# Editing a minibinder against a SnoaL-like protein

The target is a SnoaL-like domain-containing protein from Actinomycetes.

Target sequence: MHKPLTHHNVAAGIDRYLQLCEDRDFKSAARYWGPGDLRMTFPGGRVFDSFEALAQETGNRYRWVRKYRDRFLVGSDTDTGLLSVTSMGRLYGEDPHGEGFTDIRYVDVFTIRDGFIVEQFVWNDLAELGVVS

Starting binder: LSEDIKVEVDEEEHSATIKIGPHELTLFDPPEIFDPEIIERDLLEIARAAARLGFSIVLGPKA

Modelled complex:
């Protein structure tokens, strides 16, 4: 039984969610989302509504990527019950050609409603590497 | 008067929390870099920046 995300546990919950995504355990990761389609907005403004769609597109961008999840910022609004979690840190991995990258800054912002993720935004510095291409 | 903004540091959780009206912000650091003075300073800077830009951006969800 999935435990709803609350102010007290939400940072640890999001950390666990992000690890599941890195492990490609999308069945378990999906349990963190509310009902309906996912809503993930990635760099460049691309919106994905499923892990399958995301995996197809990101597989063209890197062979693998992982995070040092350095810092979390949790915001809550006691009047509405909404939670916001910002995960900040550094990406490392390999691009599609096997070239390593590291120390790429990222920010993931999550909105949580009624104990479940309803939206995710992703920003990172990978485009700074690609600007020269 | 600025003293009604109070940061509480939790050394066991490696975190700092600030409450402003109905809003609560908590910053968490990994244990290996946690420093009570630094995390408090960083959280206050985040809170000040959010106040200048409209607090709802920091709490995240829909505009």
């Amino acid at each position: 039984m999935h435990k709803p995300l609350t102010h007290h546990n939400v940072a640890a919950g999001i950390d666990r969610y992000l690890q599941l995504c890195e492990d490609r355990d999308f069945k378990s990761a999906a349990r963190y989302w509310g009902p309906g389609d996912l809503r993930m907005t990635f760099p460049g403004g691309r919106v994905f509504d499923s892990f399958e769609a995301l995996a197809q597109e990101t597989g063209n961008r890197y062979r693998w990527v992982r995070k040092y999840r350095d810092r979390f910022l949790v915001g809550s609004d006691t009047d509405t019950g909404l939670l916001s979690v910002t995960s900040m840190g550094r990406l490392y991995g390999e691009d599609p050609h096997g070239e390593g990258f590291t120390d790429i800054r990222y920010v993931d912002v999550f909105t949580i409603r009624d104990g479940f993720i309803v939206e995710q935004f992703v920003w990172n510095d990978l485009a700074e590497l690609g600007v020269v291409s | 008067l600025s003293e009604d903004i109070k940061v509480e540091v939790d050394e066991e959780e490696h975190s700092a929390t600030i409450k402003i009206g109905p809003h609560e912000l908590t910053l968490f650091d990994p244990p290996e870099i946690f420093d009570p003075e630094i995390i408090e300073r960083d959280l206050l800077e985040i809170a000040r920046a959010a106040a200048r830009l409209g607090f709802s951006i920091v709490l995240g969800p829909k505009a």

All structures and binding effects described here are computed, not measured.

## Round 1: Phe28Tyr and Ala63Val

Problem: What follows from Phe28Tyr in the binder's third strand and Ala63Val at its tail?

Solution: Computed binding goes up, and this design becomes the reference. Like phenylalanine, Tyr28 rests against the target's Ala11, Phe72 and Val74, a nonpolar patch suited to a ring, and pairs backbones with Phe72. Neither residue at 63 makes lasting contact, so the interface does not explain the gain.

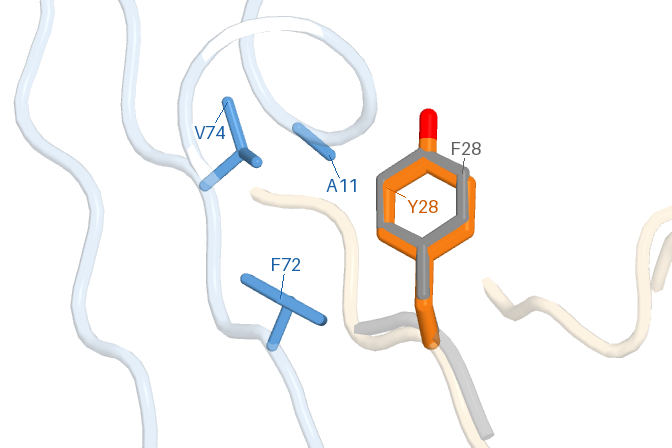
Phe28Tyr beside target Ala11, Phe72 and Val74, with the old side chain gray, the new one orange and target residues blue. Dashes in these pictures mark polar contacts in a single prediction; the text goes by what most predictions agree on, which may be fewer bonds.

## Round 2: Leu27Met and Tyr28Arg

Problem: How do the strand edits Leu27Met and Tyr28Arg fare?

Solution: They are predicted to be neutral, and the reference stays. Met27 covers target Arg71 and Leu73 as leucine does. Arg28 keeps the backbone bond but loses the ring's packing. New contacts may compensate: binder Thr26 hydrogen-bonds to target His7, and binder Leu59 meets target Gly75.

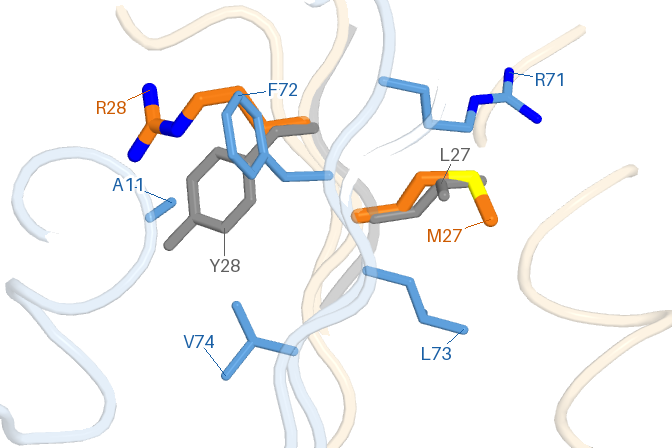
Tyr28Arg and Leu27Met with target Ala11 and Arg71 through Val74.

## Round 3: Pro22Asn and Leu27Val

Problem: What happens with Pro22Asn, in the loop before that strand, and Leu27Val?

Solution: The predicted effect is strongly negative, leaving no reliable bound structure. In the reference, Pro22 makes backbone hydrogen bonds with target Thr78 and leans on Asp79. Asparagine may loosen this loop, or valine may be too short to cover target Arg71 and Leu73.

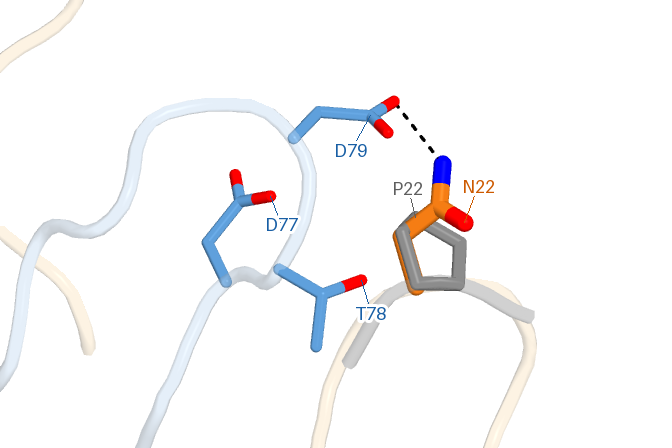
Pro22Asn near target Asp77, Thr78 and Asp79.

## Round 4: Leu25Asn and Leu27Trp

Problem: What if two strand leucines change, through Leu25Asn and Leu27Trp?

Solution: The design is predicted to bind far worse and cannot be placed with confidence. Leu25 only grazes target Leu73, Val74 and Gly75, but polar asparagine could unsettle the binder's own packing. Tryptophan could also crowd target Arg71 and Leu73.

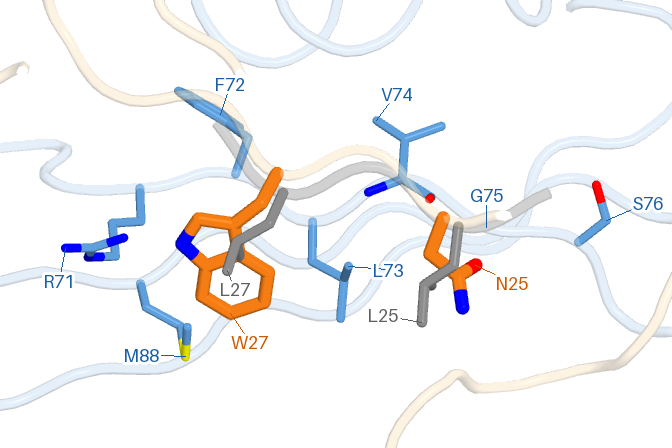
Leu27Trp and Leu25Asn along target Arg71 through Ser76, with Met88.

## Round 5: Thr26Leu

Problem: What does Thr26Leu do alone, in mid-strand?

Solution: Computed binding goes down sharply, and the bound arrangement becomes uncertain. Thr26 pairs backbones with target Val74. Leucine is larger and has no hydroxyl, so this spot probably favors a small polar side chain.

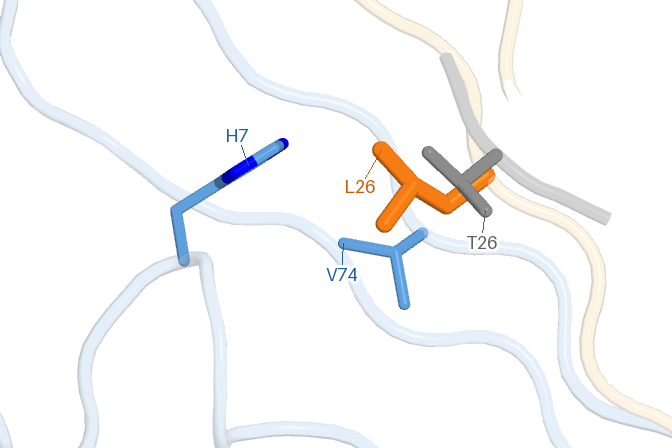
Thr26Leu beside target His7 and Val74.

## Round 6: His23Tyr and Pro30Ser

Problem: How does the binder respond to His23Tyr at the strand's start and Pro30Ser just past its end?

Solution: It comes out ahead in the prediction and becomes the reference. Tyr23 lies against target Asp77, as histidine does. Ser30 retains contact with target Asp70 and adds a backbone hydrogen bond to it, plausibly because serine has the amide hydrogen that proline lacks. Binder Ile33 also reaches Asp70, and binder Thr26 bonds to target His7. Neither edit can be credited alone.

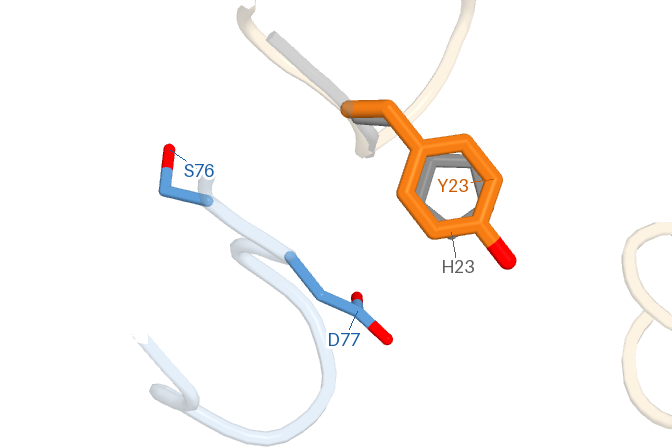
His23Tyr next to target Ser76 and Asp77.

## Round 7: Tyr23Phe and Leu25Phe

Problem: What comes of Tyr23Phe and Leu25Phe in the strand?

Solution: Computed binding holds level, so neither is kept. Phe23 still rests on target Asp77, suggesting that the hydroxyl is dispensable. Phe25 settles against target Gly75, which leucine only brushes, with no net predicted benefit.

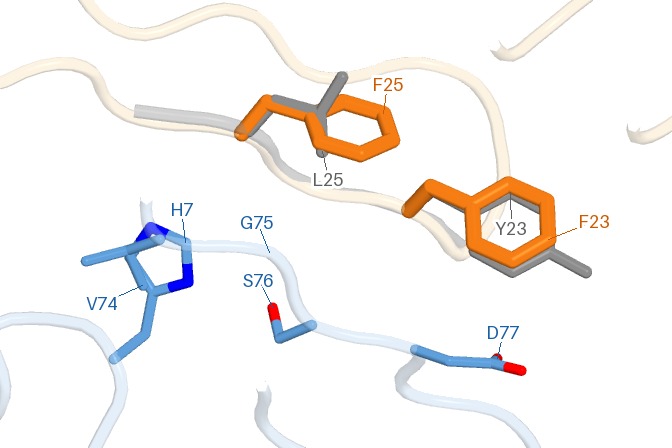
Leu25Phe and Tyr23Phe with target His7 and Val74 through Asp77.

## Round 8: Leu27Met and Tyr28Trp

Problem: How does Leu27Met fare alongside Tyr28Trp?

Solution: The pair is predicted to be highly deleterious. Met27 preserves leucine's contacts, while Trp28 keeps its backbone bond but loses packing against target Ala11, Phe72 and Val74. Binder Glu24 gains a hydrogen bond to target His7, and binder Asp29 gains packing against target Arg71. Arg28 loses the same packing in round 2 without a net predicted cost, so tryptophan's rigid bulk is the likelier trouble.

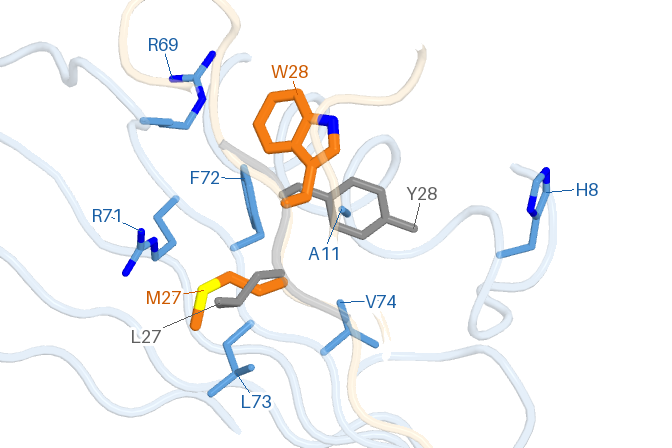
Tyr28Trp and Leu27Met among target His8, Ala11, Arg69 and Arg71 through Val74.

## Round 9: Leu25Phe and Ser30Leu

Problem: What results from combining Leu25Phe with the loop edit Ser30Leu?

Solution: The design falls far behind in the prediction, with no dependable complex. Because Phe25 is tolerated in round 7, suspicion falls on Leu30, which may be too bulky and nonpolar where serine nestles against target Asp70.

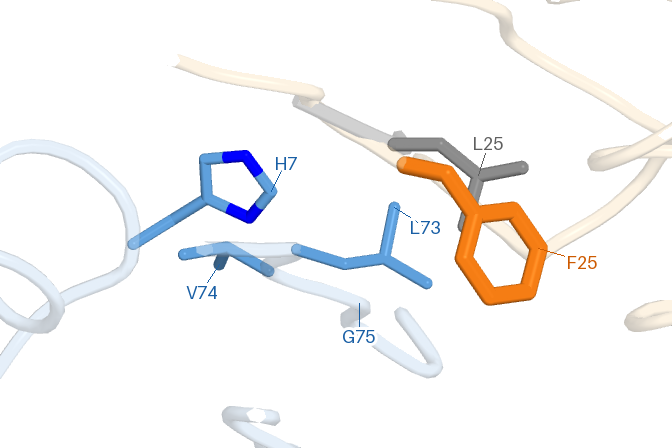
Leu25Phe near target His7, Leu73, Val74 and Gly75.

## Round 10: Glu24Thr and Ile33Arg

Problem: What do Glu24Thr in the strand and Ile33Arg in the following loop do?

Solution: The predicted effect is negative. Thr24 keeps the backbone bond to target Ser76 but loses glutamate's contact with His7, and binder Thr26 loses its bond to that histidine too. Arg33 still touches target Asp70 but brings positive charge near target Arg90. Either the lost contacts or repulsion could be responsible.

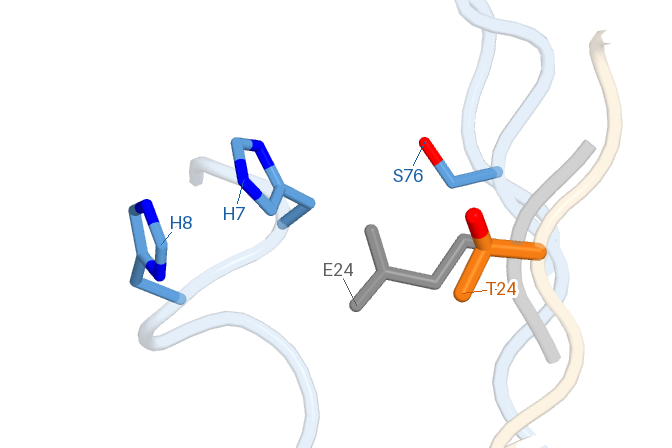
Glu24Thr with target His7, His8 and Ser76.

## Round 11: Arg48Glu

Problem: Does Arg48Glu, a charge reversal in the binder's first helix, matter?

Solution: It is predicted to be beneficial and joins the reference. Neither side chain holds a steady contact with the target. An effect on the helix or on overall charge is possible, but the contacts offer no explanation.

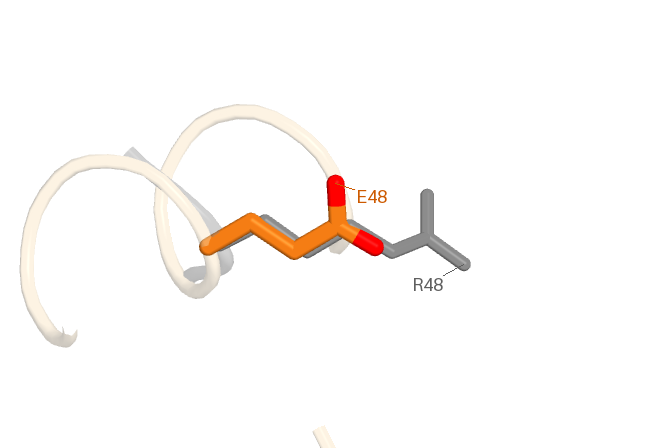
Arg48Glu, with no target residue close enough to be drawn.

## Round 12: Thr26Ser and Lys62Asp

Problem: What about Thr26Ser in the strand with Lys62Asp near the tail?

Solution: This version is predicted to bind worse. Ser26 keeps the backbone bond to target Val74 but not the hydrogen bond to His7, and binder Tyr28 loses its packing against target Phe72. Asp62 gives up lysine's faint contact with target Thr80. Any of these losses could contribute.

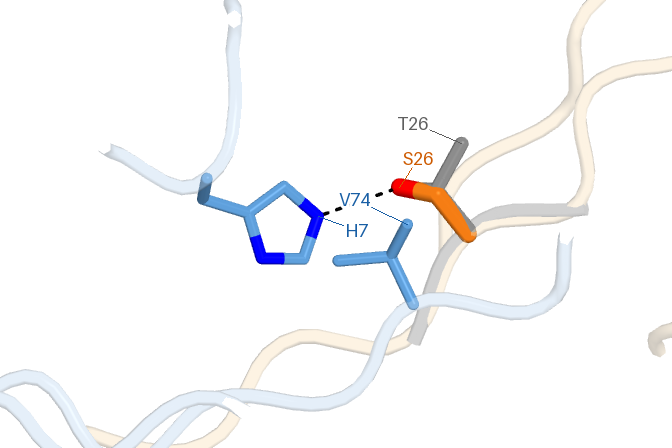
Thr26Ser beside target His7 and Val74.

## Round 13: Thr26Ser and Arg52Glu

Problem: How does Thr26Ser do with Arg52Glu in the first helix?

Solution: The prediction is essentially unchanged, and the reference stands. Here Ser26 bonds to both target His7 and Val74, so serine can fill threonine's role, although binder Tyr28 again loses packing against target Phe72. Position 52 has no lasting target contact before or after.

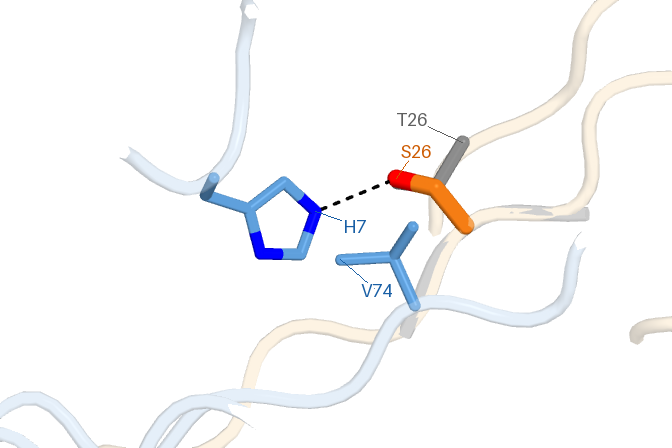
Thr26Ser with target His7 and Val74.

## Round 14: Glu11Pro and Thr26Ser

Problem: And if Thr26Ser comes with Glu11Pro, in an early binder loop?

Solution: The predicted effect is neutral, and neither edit carries forward. Neither residue at 11 engages the target. Ser26 retains threonine's hydrogen bonds, while binder Tyr28 once more slips off the side of target Phe72.

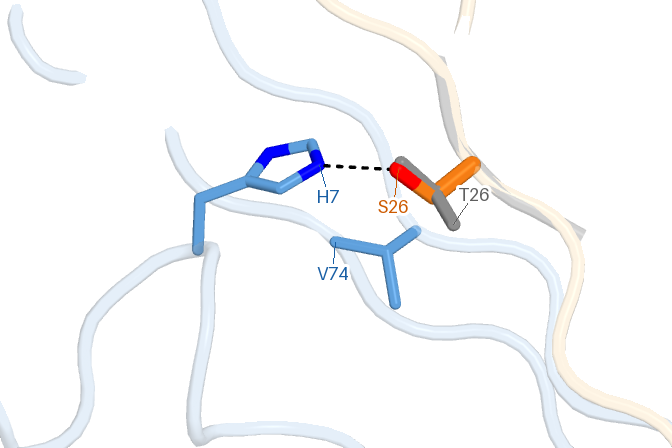
Thr26Ser near target His7 and Val74.

## Round 15: Ser30Leu and Leu59Ile

Problem: What follows from Ser30Leu together with Leu59Ile in the binder's second helix?

Solution: Computed binding goes down steeply, and no trustworthy complex emerges. Leu59 lies against target Gly75 and Ser76, where isoleucine's different branching may fit poorly. However, Leu30 is shared with round 9, which strengthens the suspicion against it without isolating it.

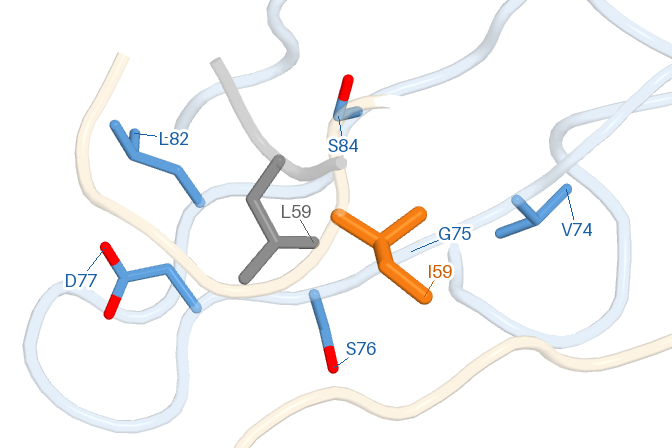
Leu59Ile near target Val74 through Asp77, Leu82 and Ser84.

## Round 16: Thr26Ser and Ile57Phe

Problem: How does Thr26Ser fare with Ile57Phe in the second helix?

Solution: The design draws level in the prediction, and the reference remains. Neither residue at 57 makes steady target contact, and Ser26 bonds to target His7 and Val74. Binder Tyr28 loses packing against target Phe72 in every Ser26 design, hinting that threonine's methyl helps maintain the local geometry.

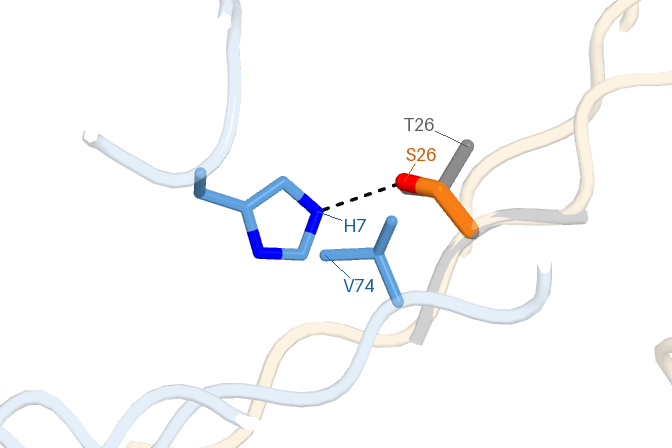
Thr26Ser alongside target His7 and Val74.

## What this target wants

The best design comes from round 11 and carries His23Tyr, Phe28Tyr, Pro30Ser, Arg48Glu and Ala63Val. It is predicted to bind far better than the start, with a confidently modelled interface.

Final binder: LSEDIKVEVDEEEHSATIKIGPYELTLYDSPEIFDPEIIERDLLEIAEAAARLGFSIVLGPKV

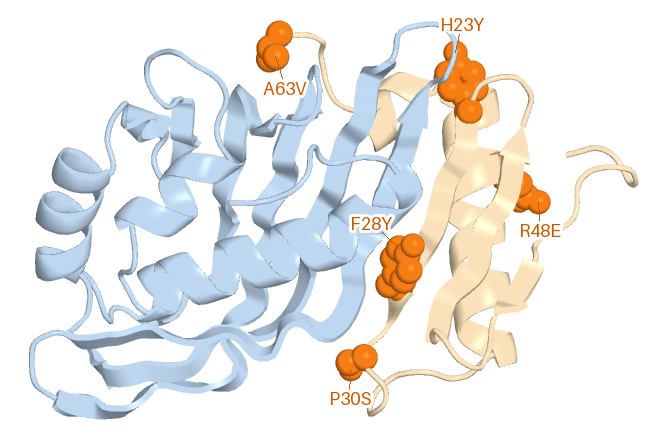
The final complex, with the target pale blue, the binder pale orange and side chains that differ from the start as orange spheres.

The predictions favor a strand laid along the target's own, with the backbones of binder positions 22, 24, 26, 28 and 30 bonding to target Thr78, Ser76, Val74, Phe72 and Asp70, respectively.

On the binder, they favor a small hydroxyl-bearing residue at 26 and glutamate at 24, both beside target His7. Position 28 suits tyrosine over the nonpolar patch, 27 suits leucine or methionine, and 23 accepts tyrosine or phenylalanine. Pro22 and Ser30 flank the strand. In the modelled complex, binder Asp29 and Asp42 form salt bridges with target Arg71, while binder Ile33, Ile46 and Leu59 add packing.

The clearest thing to avoid is leucine at 26. On evidence from paired edits, the predictions also discourage tryptophan at 28 and leucine at 30. More tentatively, they caution against replacing Pro22 or Glu24, making 25 polar, putting valine or tryptophan at 27, and placing positive charge at 33.